Changing a minibinder against a Leptotrichia metallo-endopeptidase

The target is an ImmA/IrrE family metallo-endopeptidase from Leptotrichia, possibly a single domain of it.

Target sequence: MDKIKILGQTYNIIEKDMKNEEVIFGEIEYLTNTIIINKKMQEEKKKITLLHEVLHAIFSQLRLDEKINESENLISSLAESLYMFLNENKNFISF

Starting binder: DKEERKLRRAAEILLDVAIKRLKSGKRYFSFYVGASSERFINLLKRILNRSKTLRELAERYRVRFYLSYDDKSKNARIYLAERARQ

Predicted structure:
Amino acid sequence: MDKIKILGQTYNIIEKDMKNEEVIFGEIEYLTNTIIINKKMQEEKKKITLLHEVLHAIFSQLRLDEKINESENLISSLAESLYMFLNENKNFISF
Amino acid sequence: DKEERKLRRAAEILLDVAIKRLKSGKRYFSFYVGASSERFINLLKRILNRSKTLRELAERYRVRFYLSYDDKSKNARIYLAERARQ
């Protein structure tokens, strides 16, 4: 089980076989800091979906307006754009 | 028709998932759904909004549900979160 830090909070990342719930790509539970990713997705799709859920977590922790956090248009567009940018510029930020 | 039955079945699965999460004690969560069409989203909205069980659980637990859809990305999200009271 992988762990990541988002704004100082530790999140658990679980890849799960969704069985009869295969239409679900990902899930976040905010009270337990848990992100679930559909195990059967292609690896690139998993990465984009993880970034998508991370953006939801960030917006939630910043306590942004519910309308902003609920905007799938915004968050999906950012997740895909950031994924493409980071994949094309792997040395953009070095730590 | 055959396509309509498939879409309705998928939407009812998502309703059942939302109800099960609430019954299991989860109050602040959302799930990301691969929606393929406006037709599916309209059916899902109708099914979620007409569910007496979902409405009663949401009122009991002071949660609100939302459905967000972006037809460019074909992404949808069902979101359940505490509603601030006025």

All structures and binding outcomes described here come from computation, and none has been measured.

The first mutant is S68Y, in the binder's second strand, where serine hydrogen-bonds to the backbone of target E70 and E72 and rests against E72. The change is predicted to be harmless. Tyrosine gives up those bonds and lies against target I68 and N69, so the new packing may offset the loss. The starting design remains the current lead.

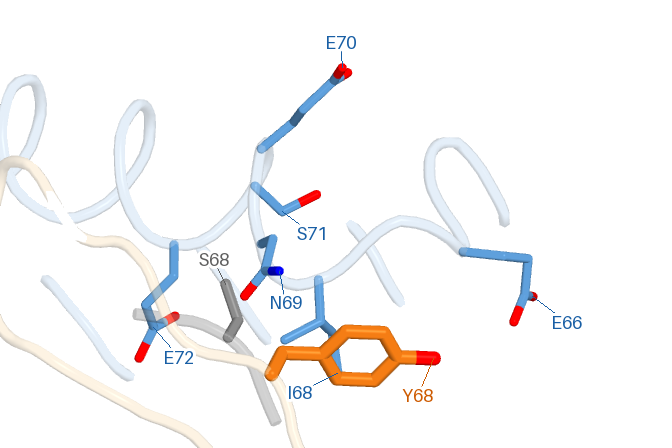
S68Y near target I68, N69, E70 and E72, with the old side chain gray, the new one orange and target residues blue. Only one of the repeated predictions is pictured each time, with dashes for its possible hydrogen bonds; the text goes by what most predictions agree on, which may be fewer bonds.

Next comes Y28N+S73R. Binder Y28, in the first strand, pairs its backbone with target Y30, packs against Y30 and L31, and hydrogen-bonds to S60. Binder S73, in a loop, has no stable contact. This mutant is a better predicted binder and becomes the current lead. Asparagine keeps the backbone pairing, while arginine reaches target N73, S76 and S77 and forms a salt bridge with E80. That added polar patch is a plausible source of the gain, though the two changes are not separated.

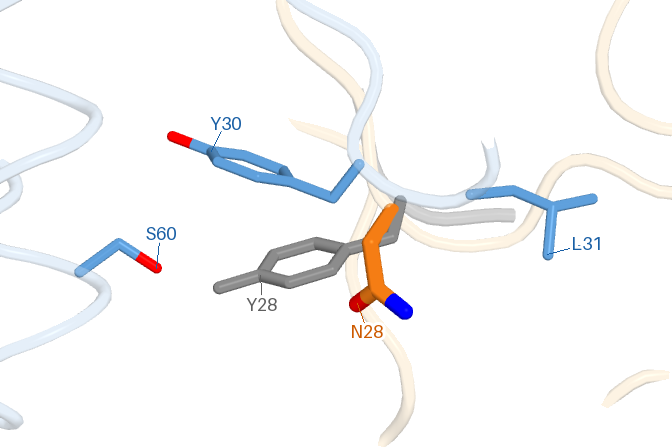
Y28N beside target Y30, L31 and S60.

In K26H+R77H, the binder's loop residue K26 starts out against target E29. R77, in the third strand, forms salt bridges with target E53 and E72 and hydrogen-bonds to H56. Together the changes are predicted to be very harmful, and both are dropped. Binder H26 still contacts target E29, but H77 only packs on target H56. Histidine is mostly neutral, so giving up positive charge at both acidic sites may be the cost.

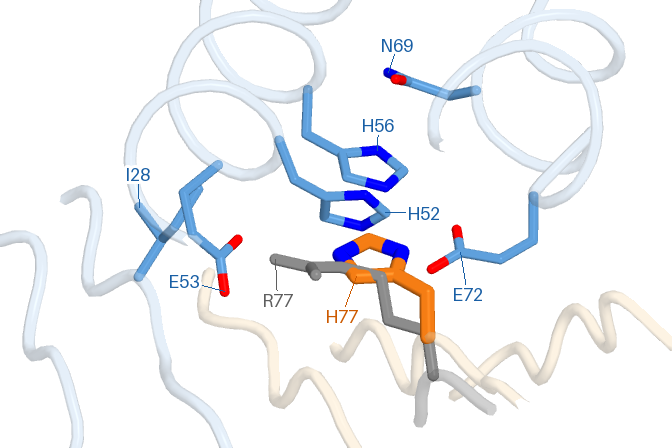
R77H among target H52, E53, H56 and E72.

F31Y+R73D alters the first-strand phenylalanine that lies on target E27 and the arginine that pairs with target E80. The result is a much poorer predicted binder, so the current lead stays. Tyrosine still covers target E27 and also touches I24. Aspartate loses the arginine's contacts and puts a negative charge near target E80. Repulsion is a likely contributor, although the tyrosine may share the blame.

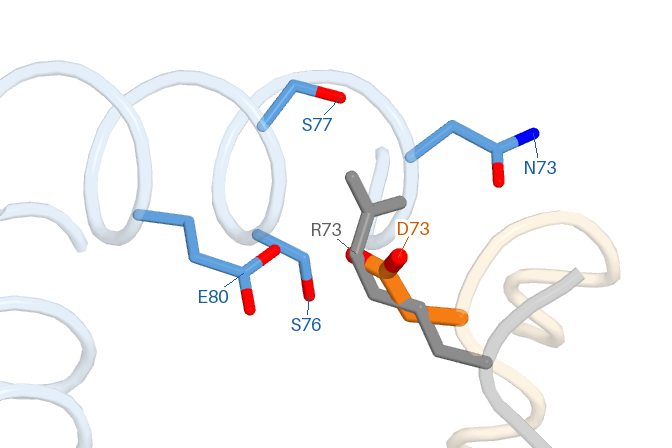
R73D facing target N73, S76, S77 and E80.

Y79F removes the hydroxyl from a third-strand tyrosine that packs against target E70. This is predicted to be helpful, and the mutant becomes the current lead. The ring now touches target H56 as well as E70. A hydroxyl is costly to bury without a partner, which may be why the plain ring suits this spot.

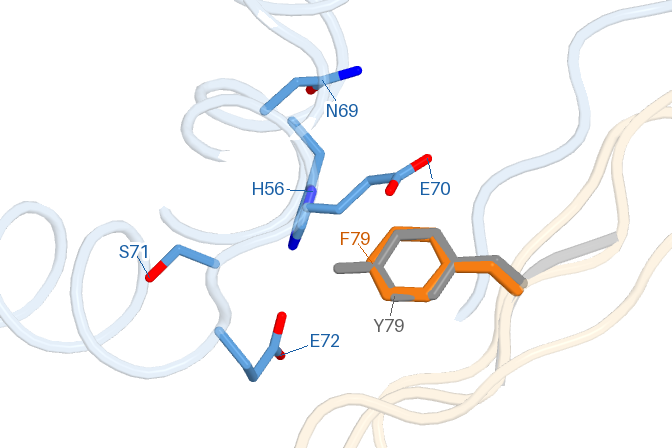
Y79F near target H56 and E70.

K26E+R77M replaces the lysine lying on target E29 and L31, along with the arginine that bonds to target H52, E53, H56 and E72. Predicted binding is far poorer, and neither change is kept. The complex has no reliable modelled arrangement, so new contacts cannot be read. Removing positive charges and adding a negative one plausibly clashes with this glutamate-rich surface.

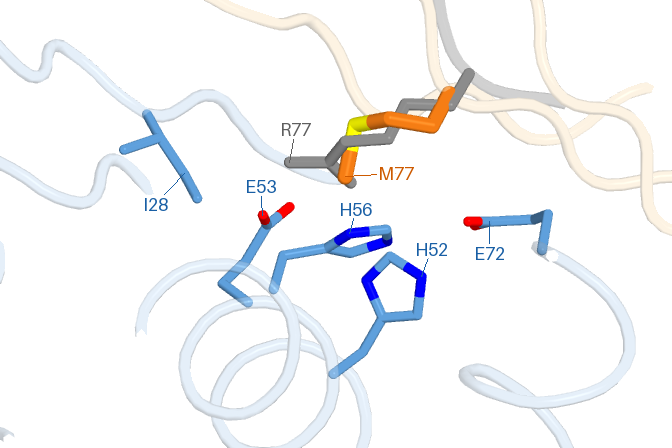
R77M with target H52, E53, H56 and E72.

N49R+R50D falls in the binder's second helix, where neither residue has a lasting contact with the target. The pair is predicted to be harmless, and the current lead is unchanged. The new side chains also stay clear of the interface, which probably explains why their charges matter so little.

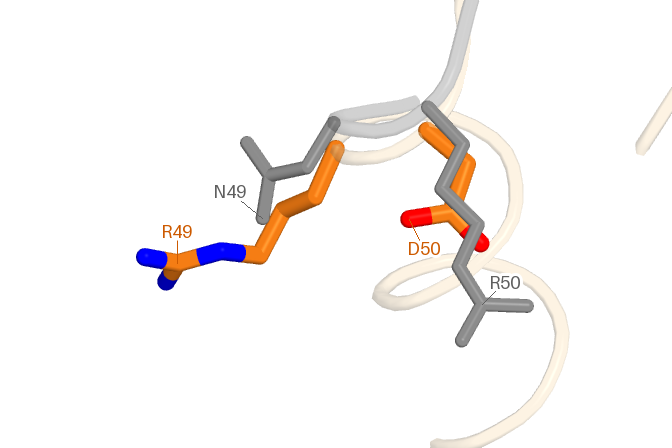
N49R+R50D, with no target residue near enough to draw.

Now take R21S+F29I+Y32F. Binder R21, in the first helix, forms a salt bridge with target E27 and sits near the like-charged K16. In the first strand, F29 packs on target E29, while Y32 pairs with the backbone of target F25 and G26 and also touches T49, H52 and E72. The mutant is a far poorer predicted binder and is set aside. Isoleucine and phenylalanine preserve most of the old contacts, but serine no longer reaches the target, making the lost salt bridge a reasonable suspect.

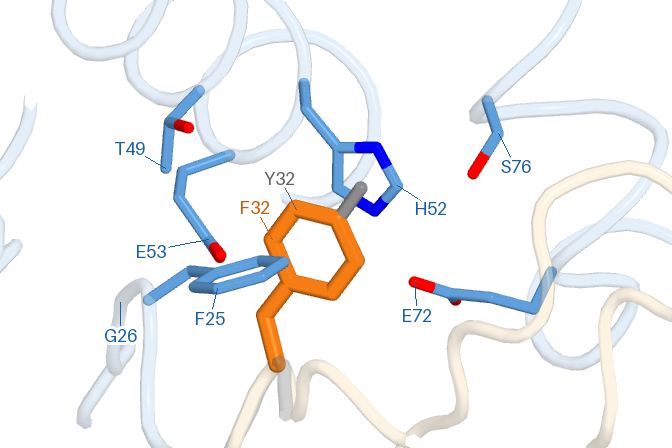
Y32F near target F25, G26, T49 and H52.

Y32F is then tried alone, at the same ring beside target F25, G26, T49, H52 and E72. It is predicted to be harmless, though it does not replace the current lead. Phenylalanine retains the backbone pairing and all the packing, so the hydroxyl appears dispensable. The previous mutant's decline therefore more likely involves R21S, F29I or both.

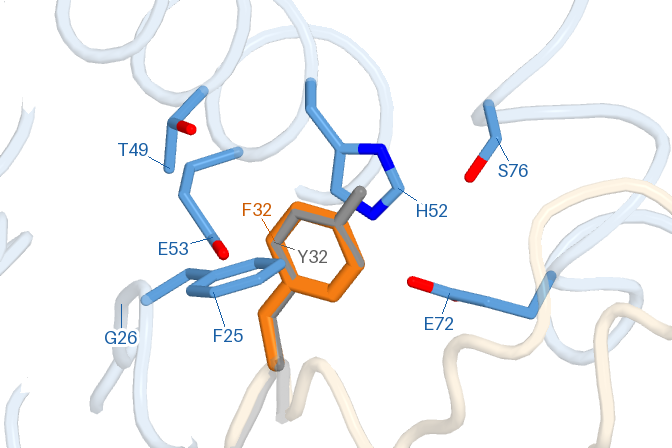
Y32F with target F25, G26, T49, H52 and E72.

V17A+V33I+N75V spans several parts of the binder. V17, in the first helix, packs on target E21 and I24; V33, in the first strand, also meets I24; and N75, in the third strand, grazes target F25. The combination is predicted to be helpful and becomes the current lead. Alanine withdraws from target I24, while I33 stays against it and binder F31 joins in. V75 only brushes target F25 and S76, and binder R21 gains a salt bridge with target E21. A better fit around target I24 may contribute, but no single change can take the credit.

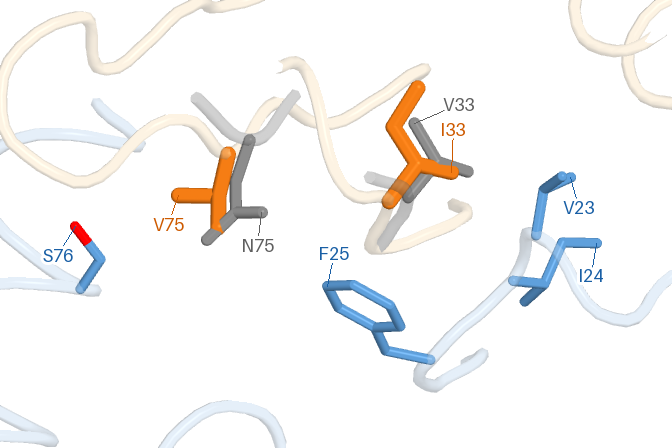
V33I and N75V near target V23, I24, F25 and S76.

R73Q changes the loop arginine that contacts target S76 and S77 and pairs with E80. Predicted binding is about the same, and arginine stays in the current lead. Glutamine still packs on target S76 and hydrogen-bonds to E80, suggesting that a neutral donor can stand in for the positive charge.

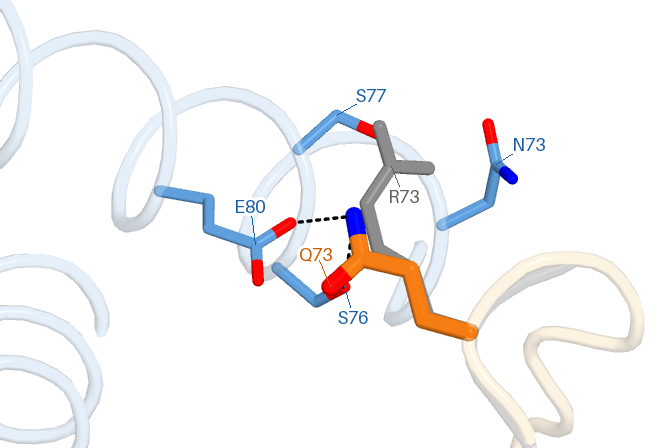
R73Q beside target S76, S77 and E80.

In F31Y+R77M, the original phenylalanine covers target I24 and E27, and the arginine bonds to target E53, H56 and E72. The pair is predicted to be strongly harmful and is discarded. Tyrosine keeps the same neighbors, while methionine packs on target H52, H56 and E72 with no polar bonds. A greasy side chain may suit that polar site badly, but F31Y has now appeared in two much poorer predicted binders and cannot be cleared.

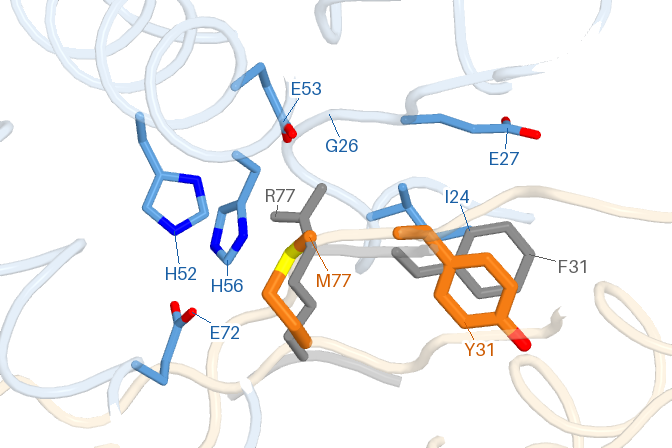
F31Y and R77M with target I24, E27, H52, E53, H56 and E72.

R73L returns to the arginine beside target S76, S77 and E80. This mutant is a poorer predicted binder, so it is not kept. Leucine touches only target S76 and cannot hydrogen-bond through its side chain. Read alongside glutamine and aspartate, it suggests that the position benefits from donating a hydrogen bond to target E80.

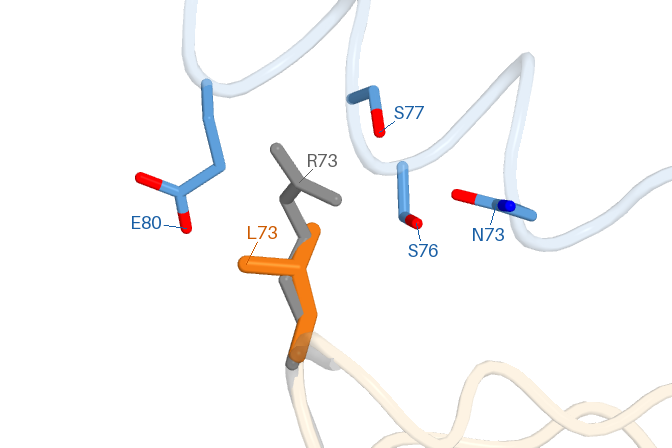
R73L near target S76, S77 and E80.

R21T+A76V replaces the helix arginine that bridges target E21 and E27, plus a third-strand alanine that only skims target E72. The model predicts a much poorer binder, leaving the current lead in place. No dependable arrangement of the complex emerges. Threonine, like serine earlier, is short and uncharged, so lost salt bridges could be responsible, although valine might also crowd its surroundings.

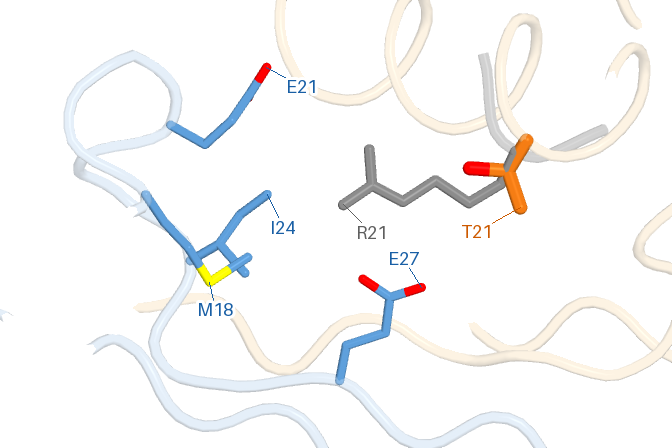
R21T with target M18, E21, I24 and E27.

F31Q puts an amide in place of the ring lying on target I24 and E27. The change is predicted to be harmful and is dropped. Glutamine hydrogen-bonds to target E27 but loses I24, and binder A17 parts from target E21. The new bond apparently does not repay the lost nonpolar packing.

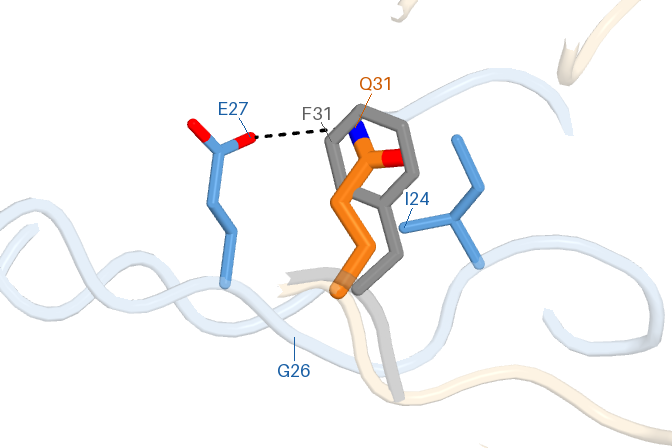
F31Q beside target I24, G26 and E27.

R77N+A81K changes two third-strand residues: the arginine bonded to target E53, H56 and E72, and an alanine with no stable contact. The mutant is a better predicted binder and takes over as the current lead. Asparagine merely packs on target H56, while lysine lies against target Y30 and forms a salt bridge with E70, which binder R64 releases. The lysine may compensate for the lost bonds, or a small polar residue may fit position 77 well. Either way, the arginine's salt bridges are not essential here, which tempers the charge explanation offered for earlier mutants.

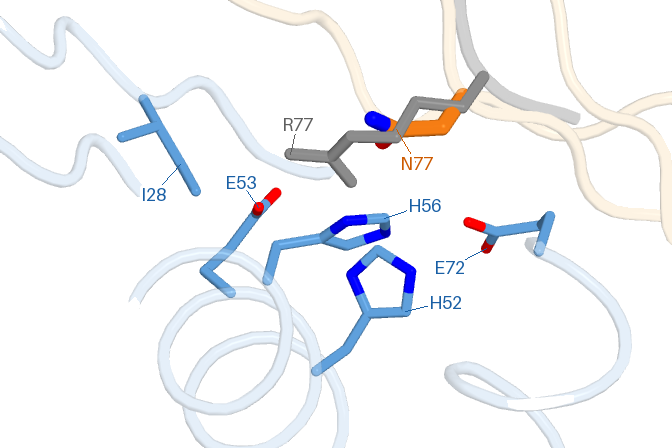
R77N among target H52, E53, H56 and E72.

L14W+S30E+Y32N starts from a first-helix leucine on target V23 and I24, a first-strand serine paired with the backbone of target I28, and the tyrosine against target F25, G26, T49 and H52. These changes are predicted to be very harmful together, and none is retained. Tryptophan only grazes target I24. Glutamate adds contacts with target Y30 and H56 but approaches the like-charged E53. Asparagine bonds to target E72 yet loses packing on F25 and T49. The backbone pairing survives, so weaker packing and repulsion are the likelier causes.

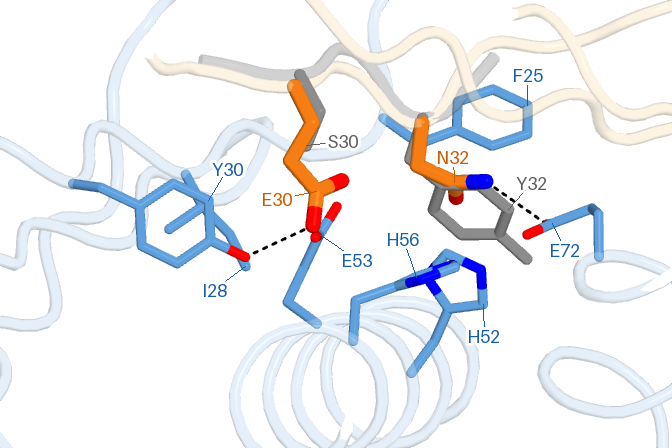
S30E and Y32N near target F25, I28, Y30, H52, E53, H56 and E72.

K26G+D70P alters the loop lysine on target E29 and a second-strand aspartate that packs on target E72 and hydrogen-bonds to N73 and S76. This is a far poorer predicted binder, and the current lead stands. Glycine hardly reaches target E29, while proline keeps the packing but loses the hydrogen bonds. Both residues can also disturb the binder's backbone, so the damage may extend beyond these contacts.

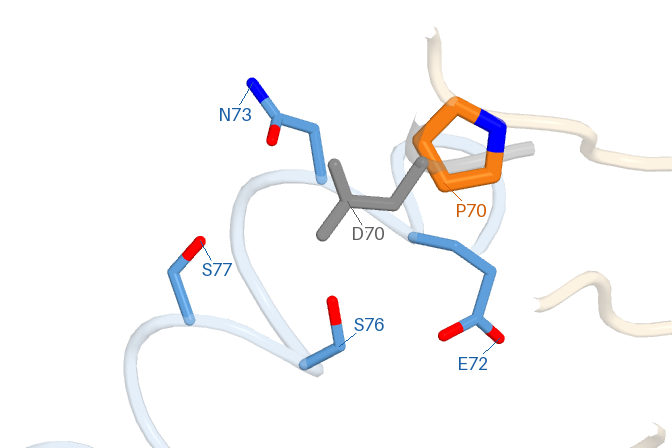
D70P beside target E72, N73 and S76.

The best design overall carries V17A+Y28N+V33I+S73R+N75V+R77N+Y79F+A81K. It is a far better predicted binder than the starting design, and its interface is modelled with confidence.

Final binder: DKEERKLRRAAEILLDAAIKRLKSGKRNFSFYIGASSERFINLLKRILNRSKTLRELAERYRVRFYLSYDDKRKVANIFLKERARQ

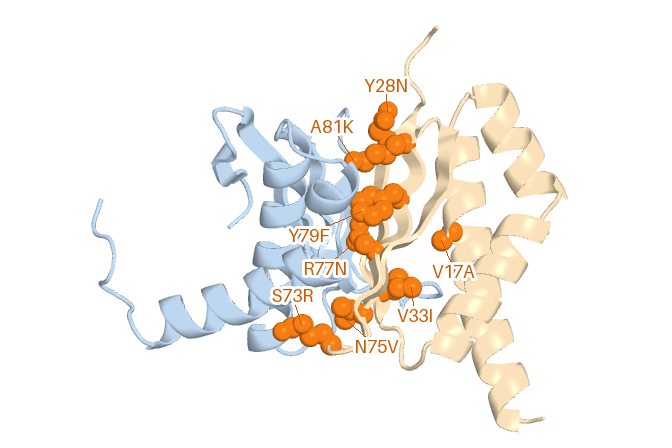
The final complex, with the target pale blue, the binder pale orange and side chains that differ from the start as orange spheres.

The predictions favor a binder whose positions 28, 30 and 32 pair their backbone with the target strand running from F25 to Y30. Binder L14, F31 and I33 supply nonpolar cover for target I24. Phenylalanine is preferred to glutamine at binder position 31, either tyrosine or phenylalanine serves at 32, and phenylalanine is preferred to tyrosine at 79, against target H56 and E70.

Around this core, the predictions favor partners for the target's glutamates: binder R21 for E21 and E27, arginine or glutamine at 73 for E80, and K81 for E70, which is supported only together with N77. They also lean toward keeping binder K26 and D70, although these, like R21, are changed only in combinations. What they disfavor is leucine at binder position 73 and, less certainly, acidic residues facing the target's glutamates, histidine or methionine at 77, tyrosine at 31, and the loss of the aromatic ring at 32.